Designing a nanobody against a 4Fe-4S protein from Desulfovibrionaceae

The target, a 4Fe-4S protein from Desulfovibrionaceae: MGNESERTALRPVVHIDPARCLGCGQCLTSCPQRALTIRRGLAALADESWCDGLGRCLGHCSADALSLRTRPAAPFVPATGGRQ

The starting nanobody, numbered sequentially along its chain: QVQLVESGGGSVQAGGSLRLSCAASGSTDHILLFGWFRQAPGKEREGVAALLREGGSTYYADSVKGRFTVSLDNAKNTVYLQMNSLKPEDTALYYCAASEEVRRGLLRESRYSYWGQGTQVTVSA

Predicted structure:
């Protein structure tokens, strides 16, 4: 469920390359913020505001489908914060 | 559009210390990864240390762990490599590198898009 806020911040967020991703789900458990899910057979952000941009998932993708890049995104909301 | 300029190299006796600096200039707002590499004569260039700009996490080659420390001064856009307990095997041309993208394998030179010209470190027995 997405945040309808119009605010964005320029910050690092994980990118999942759909051409490389195998849909194995190894990255999901590696994220302490639980920002990743499987959507249509591929890894995807459940909500971009859940990604803290720290890249703990990167080493768990043997297909090298994950990267961090800086882009406009909703501000980060930690797992212990007011997620909706 | 990013320029990297290393400094601080020189000659030192074994057991000594040096601090390398890498000044980053240009369009630096999207840089997420800094790295230090070195190349000894007749050898391939190898990763030494890396620093993730967000969160400040650091990564080191086994050969330098406990002796080298990478750090960043965001206000000056300057990355440092503090090298302690230097050994003759540390003699090399040291390069600063940077990337706007972070993938696994932070000490692999293929992960870096911007490179400095290098600064020489010579450690005598």
């Amino acid at each position: 469920m997405g945040n309808e806020s119009e605010r964005t911040a320029l910050r690092p967020v994980v990118h999942i390359d759909p051409a490389r991703c195998l849909g194995c789900g190894q990255c999901l458990t590696s994220c302490p913020q639980r920002a990743l899910t499987i959507r249509r057979g591929l890894a995807a952000l459940a909500d971009e505001s859940w990604c803290d941009g720290l890249g703990r998932c990167l080493g768990h993708c043997s297909a090298d489908a994950l990267s961090l890049r800086t882009r406009p995104a909703a501000p980060f909301v930690p797992a212990t914060g007011g997620r909706q | 559009q990013v320029q990297l300029v290393e400094s601080g190299g020189g000659s030192v006796q074994a057991g000594g210390s040096l601090r390398l600096s890498c000044a980053a200039s240009g369009s630096t707002d999207h840089i997420l990864l800094f790295g230090w590499f070195r190349q000894a004569p007749g050898k391939e260039r190898e990763g030494v240390a890396a620093l993730l700009r967000e969160g400040g996490s650091t990564y080191y080659a086994d050969s330098v762990k406990g002796r080298f420390t990478v750090s960043l001064d965001n206000a000056k856009n300057t990355v440092y490599l503090q090298m302690n307990s230097l050994k003759p095997e540390d003699t090399a041309l040291y390069y600063c590198a940077a990337s706007e993208e972070v993938r696994r394998g932070l000490l692999r030179e293929s992960r870096y898009s911007y490179w400095g010209q290098g600064t020489q470190v010579t450690v005598s027995a």

Every structure and binding outcome here was predicted computationally rather than measured.

The first variant changed binder glycine 55 to tryptophan in CDR2, where the glycine only grazed target Leu54. According to the structural model, this decreased binding relative to the starting design. No reliable bound arrangement emerged, perhaps because the loop could not accommodate a bulky ring.

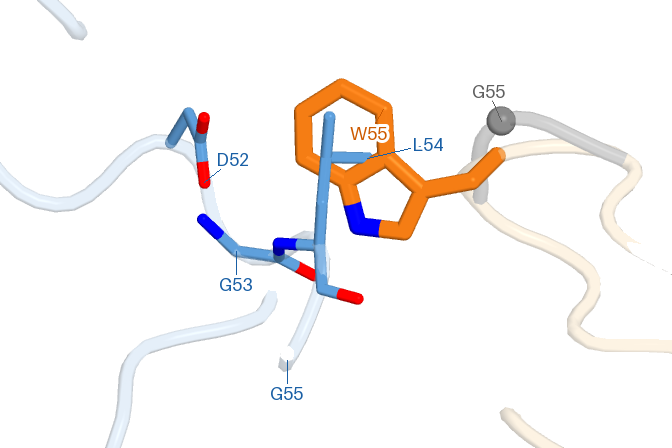
Glycine 55 to tryptophan, overlaid on the earlier pose near target Asp52 to Gly55, with the old residue gray, the new one orange and the target blue. Each close-up shows one of several predicted models, with close polar atoms joined by dashes; the description keeps to bonds found in a majority of the models.

Next, binder glutamate 54 became histidine. The glutamate had rested against target Pro12. The predicted interaction benefited, and this variant became the current lead. His54 kept that contact, added target Gly53 and Leu54, and hydrogen-bonded to the backbone of target Asp52. A largely neutral ring probably suited this patch better than a negative charge.

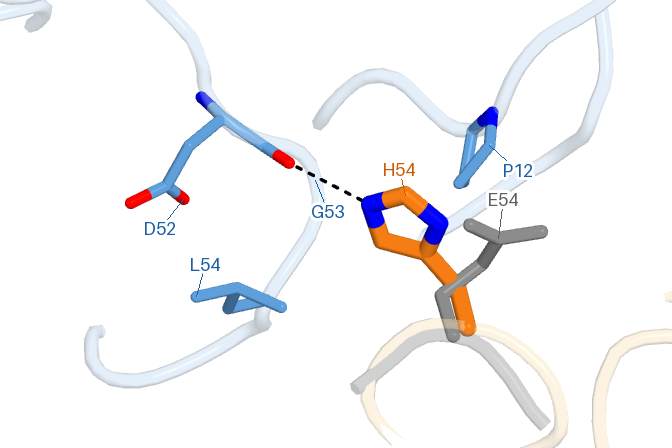
Glutamate 54 to histidine, with target Pro12, Asp52, Gly53 and Leu54.

In CDR3, binder arginine 103 was changed to glutamine. The arginine had formed a salt bridge and a backbone hydrogen bond with target Asp64 and lain against Ser67, though near the target's positive Arg20 and Arg69. The mutation was expected to weaken binding greatly. The complex became uncertain, suggesting that pairing with Asp64 outweighed any nearby repulsion.

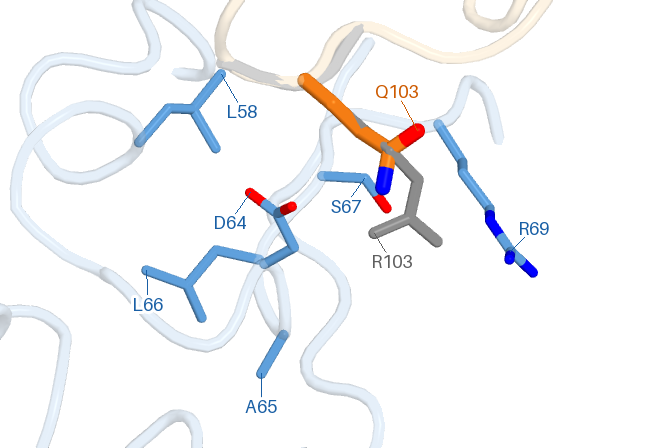
Arginine 103 to glutamine, with target Asp64, Ser67 and Arg69.

Binder leucine 32, nestled from CDR1 against target Pro12, Leu68 and Arg69, was changed to tyrosine. This strongly disfavored binding in the model, which gave no dependable pose. A longer, rigid ring with a polar tip may not have fitted this largely nonpolar niche.

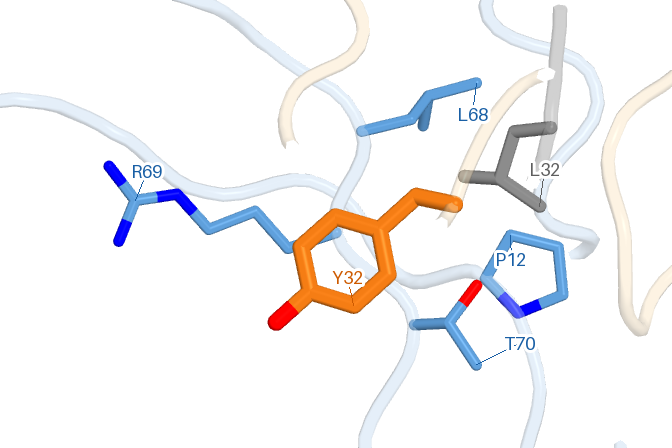
Leucine 32 to tyrosine, with target Pro12, Leu68 and Arg69.

Binder glycine 55, at the edge of target Leu54, was then changed to asparagine. The variant was predicted to underperform the current lead. Asn55 still only brushed Leu54, and binder Arg104 gained a hydrogen bond to the backbone of target Ser62, so the contacts did not explain the loss. Since both replacements fared worse, the loop may have needed glycine's backbone freedom.

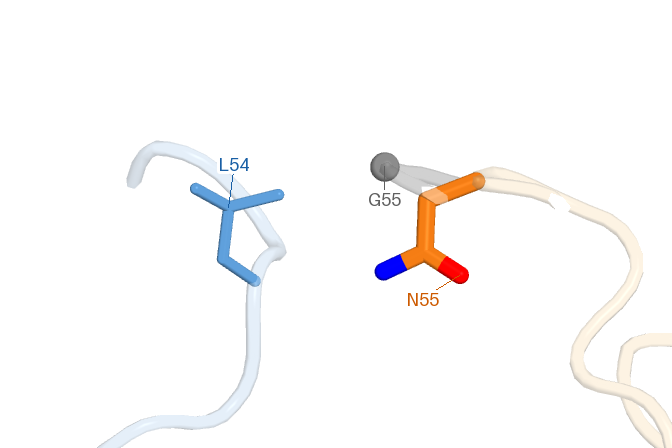
Glycine 55 to asparagine, beside target Leu54.

Binder aspartate 29, in faint contact with target Leu10 and Thr70, became glutamate. Predicted binding was about the same, and aspartate stayed. The contacts remained marginal, so a longer acid apparently had little to gain at this rim.

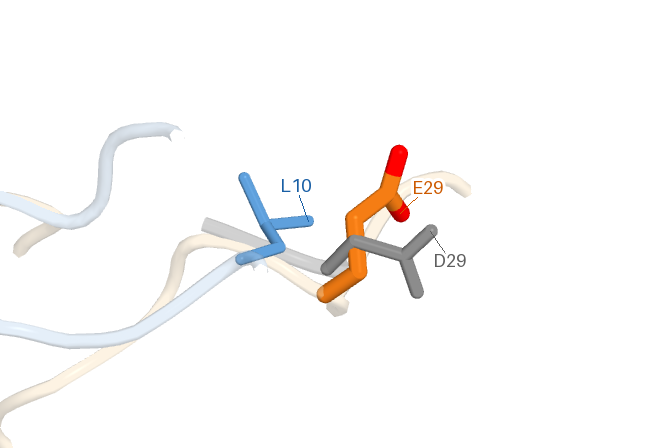
Aspartate 29 to glutamate, near target Leu10.

Binder arginine 111, which formed a second salt bridge to target Asp64, was changed to tyrosine. According to the model, binding decreased sharply. Tyr111 hardly reached Asp64, binder Arg103 lost its own bridge, and binder Arg104 lost its hydrogen bond to the backbone of target Cys61. Arg111 thus seemed to support a whole CDR3 network.

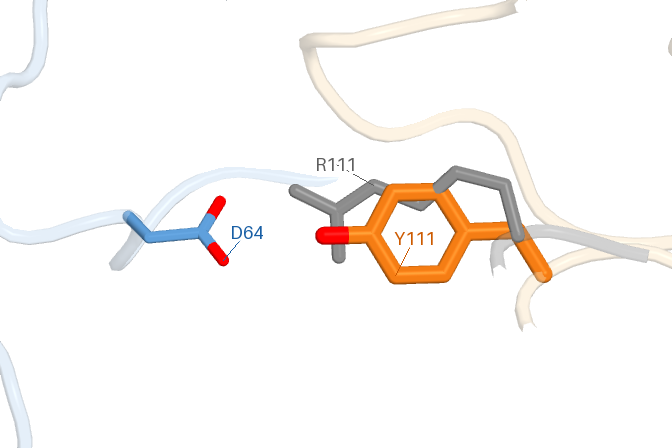
Arginine 111 to tyrosine, with target Asp64.

The next variant changed binder histidine 54 to isoleucine, valine 102 to tryptophan and arginine 103 to glycine. His54 had engaged target Pro12 and Asp52 to Leu54, and Arg103 had held Asp64. Val102 had sat against target Leu58 and Leu68, with a backbone-to-backbone hydrogen bond to the latter. The predicted interaction suffered badly, and no convincing complex formed. Losing Arg103 might have sufficed, but the three effects could not be separated.

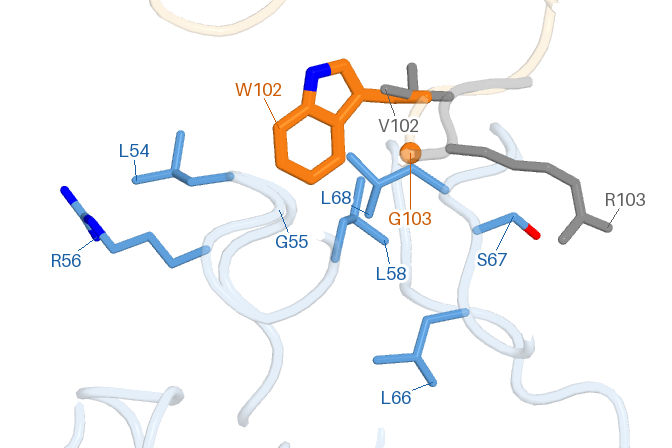
Valine 102 to tryptophan and arginine 103 to glycine, overlaid on the earlier pose near target Leu58, Ser67 and Leu68.

Another combination changed binder aspartate 29 to glutamate, glutamate 100 to aspartate and arginine 111 to methionine. Asp29 had skimmed target Leu10 and Thr70, Glu100 had skimmed Leu68 to Thr70, and Arg111 had bridged to Asp64. Together these were expected to weaken binding severely, and the binder could not be placed reliably. Glu29 alone had been neutral, making the lost charge at 111 a likelier cause, although Asp100 was never tested separately.

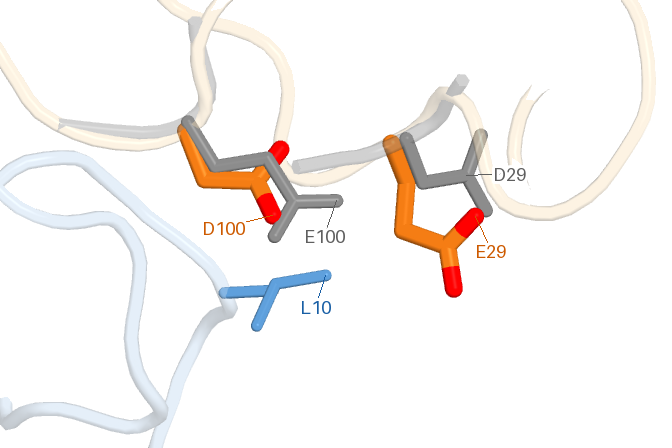
Glutamate 100 to aspartate and aspartate 29 to glutamate, with target Leu10.

Binder serine 57, a CDR2 residue with no lasting target contact, became arginine. This favored binding in the model, and the variant became the current lead. Arg57 hydrogen-bonded to the backbone of target Leu54. Its reach probably supplied a contact worth more than the cost of approaching the like-charged target Arg56.

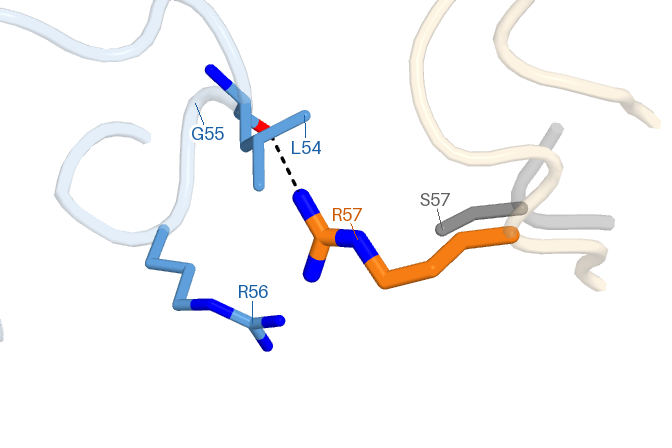
Serine 57 to arginine, with target Leu54, Gly55 and Arg56.

Binder arginine 103, the partner of target Asp64 and Ser67, was next changed to leucine. The variant was predicted to fall far below the current lead. Leu103 retained only the Ser67 contact. As with glutamine, an uncharged side chain apparently could not replace the pairing with Asp64.

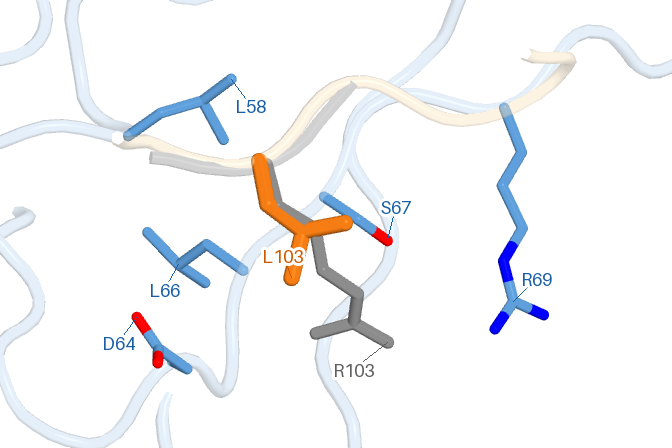
Arginine 103 to leucine, with target Asp64, Ser67 and Arg69.

Binder arginine 104, which lay against target Cys61 and hydrogen-bonded to its backbone, became glycine. Computed binding was weaker. Gly104 made only glancing contact with target Leu58 and Asp64, and binder Arg103 lost its salt bridge. The long side chain had probably both gripped the target loop and steadied its neighbor.

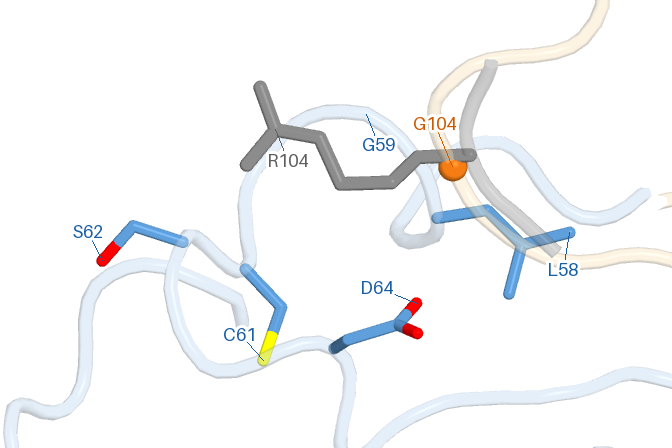
Arginine 104 to glycine, with target Leu58, Cys61 and Asp64.

Binder serine 113, which had no regular contact with the target, was changed to alanine. The model showed binding essentially unaffected, and serine was retained. Alanine made no steady contact either, consistent with a position outside the interface.

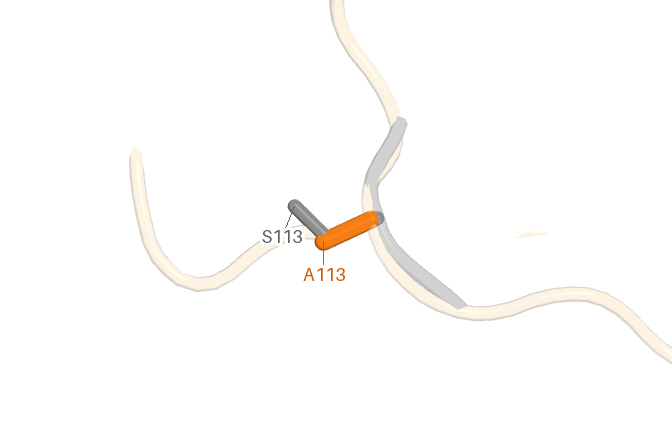
Serine 113 to alanine, with no target residue near enough to show.

Three CDR3 mutations followed: binder arginine 104 to lysine, leucine 106 to glutamine and serine 110 to aspartate. Arg104 had engaged target Cys61, while the other two had no persistent contacts. The predicted interaction benefited, and all three entered the current lead. Lys104 kept the hydrogen bond to the Cys61 backbone and lay along target Leu58, Gly59 and Asp64. Gln106 brushed Leu58, and Asp110 stayed clear. The slimmer lysine may have fitted better, but no variant isolated its contribution.

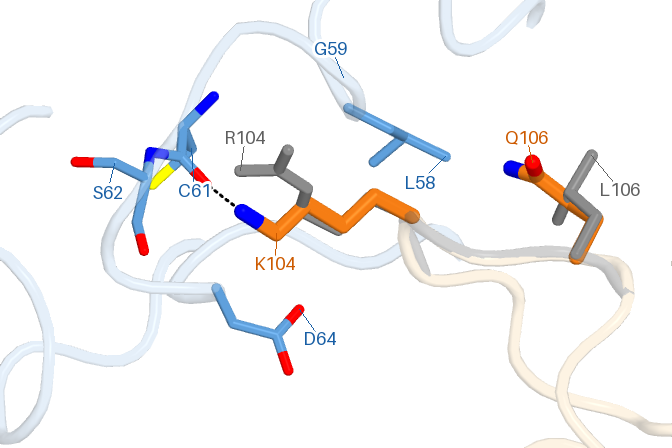
Arginine 104 to lysine and leucine 106 to glutamine, with target Leu58, Gly59, Cys61 and Asp64.

Binder arginine 111, still bridged to target Asp64, was changed to phenylalanine. This was expected to weaken binding greatly. Phe111 made no steady contact, binder Arg103 lost its salt bridge, and binder Lys104 lost contact with Asp64. The echo of the tyrosine result suggested that positive charge here organized the cluster.

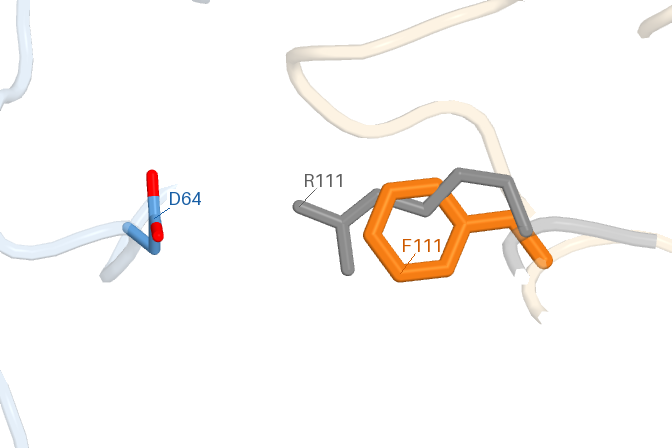
Arginine 111 to phenylalanine, with target Asp64.

In CDR1, binder isoleucine 31, which made no sustained target contact, became threonine. Its influence on modelled binding was roughly neutral, and isoleucine remained. Thr31 also stayed off the target, which probably explained the tolerance.

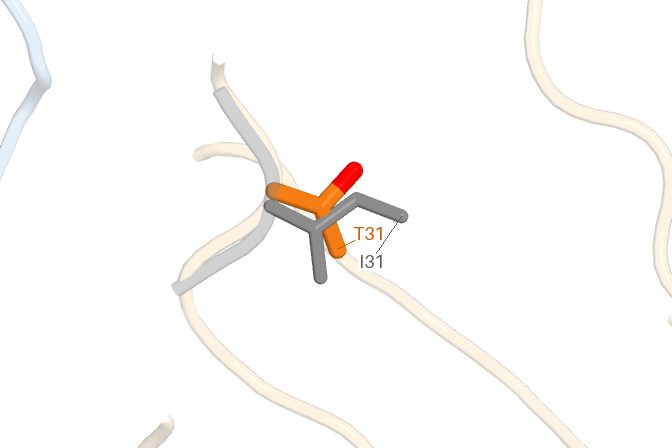
Isoleucine 31 to threonine, with no target residue within drawing range.

Another variant changed binder arginine 57 to asparagine, lysine 104 to isoleucine and arginine 111 to serine. Arg57 by then rested against target Arg56, Lys104 engaged Leu58, Gly59, Cys61 and Asp64, and Arg111 paired with Asp64. The variant was predicted to underperform the current lead by a wide margin, with no trustworthy pose. Removing two positive charges near Asp64 was a plausible cause, though blame could not be assigned individually.

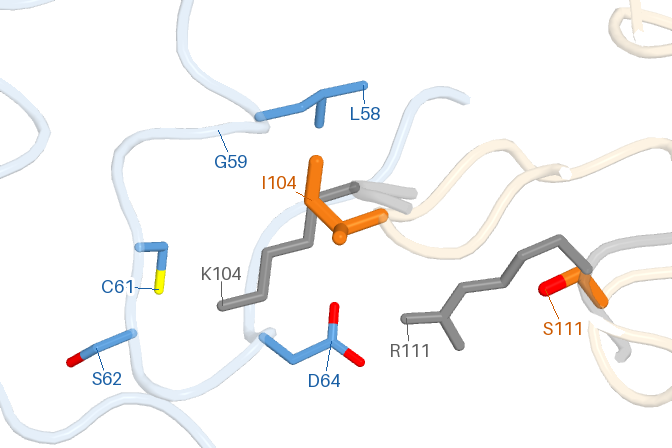
Lysine 104 to isoleucine and arginine 111 to serine, with target Leu58, Cys61 and Asp64.

Binder histidine 30 and leucine 32 were then both changed to tyrosine, along with valine 102 to isoleucine. His30 had leaned on target Leu10 and Thr70, Leu32 on Pro12, Leu68 and Arg69, and Val102 on Leu58 and Leu68. Predicted binding was much weaker, and the complex was poorly defined. Tyr32 had been very damaging alone, so this revealed little about the other two mutations.

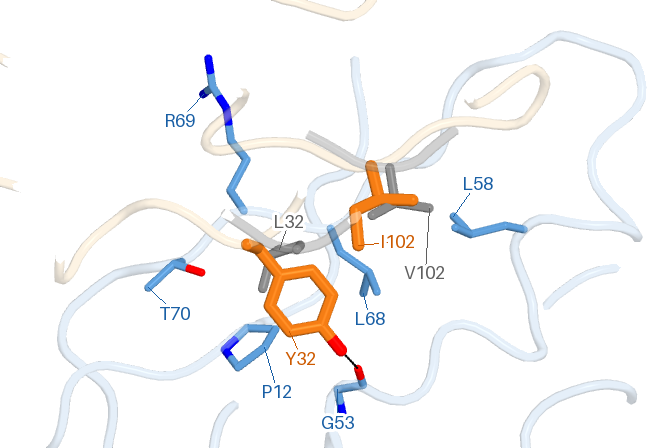
Valine 102 to isoleucine and leucine 32 to tyrosine, with target Pro12, Leu58, Leu68 and Arg69.

Binder valine 102, set against target Leu58 and Leu68, was also changed to isoleucine by itself. According to the structural model, binding decreased sharply. Ile102 kept both contacts and the backbone hydrogen bond to Leu68, but binder His54 lost contact with target Pro12. The extra carbon may have shifted the binder, though the contacts did not fully explain so large a loss.

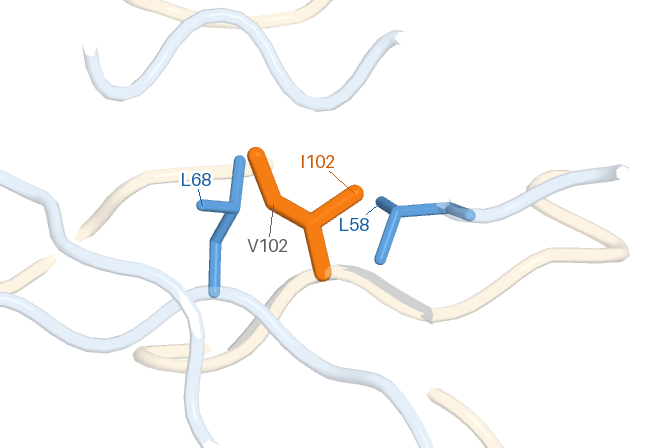
Valine 102 to isoleucine, with target Leu58 and Leu68.

The best design overall carried His54, Arg57, Lys104, Gln106 and Asp110. It was predicted to bind far better than the starting nanobody, with a confidently modelled interface.

Its sequence: QVQLVESGGGSVQAGGSLRLSCAASGSTDHILLFGWFRQAPGKEREGVAALLRHGGRTYYADSVKGRFTVSLDNAKNTVYLQMNSLKPEDTALYYCAASEEVRKGQLREDRYSYWGQGTQVTVSA

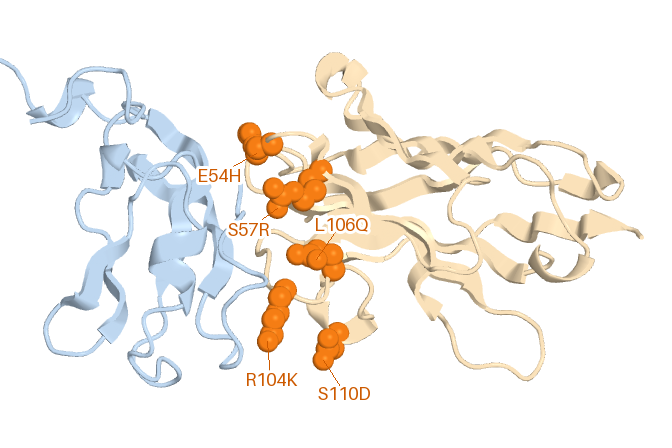
The final complex, with the target pale blue, the binder pale orange and the changed side chains as orange spheres.

Overall, the predictions favored positive side chains around target Asp64: arginines at binder positions 103 and 111, and a long basic residue at 104 reaching the Cys61 backbone. They also favored keeping binder Val102 and Leu32 as close-fitting aliphatic residues around target Leu68, with Val102 bonded to its backbone. Binder His30 against target Leu10 and Thr70, and Glu101 paired with target Ser67 and Arg69, persisted throughout, though neither was tested alone. In CDR2, the preferred residues were histidine at 54 against target Pro12, glycine at 55 and arginine at 57, while the conservative changes at binder positions 29, 31 and 113 mattered little. The changes to avoid, as predicted, were removing charge near target Asp64, enlarging binder residue 32 or 102, and replacing binder Gly55.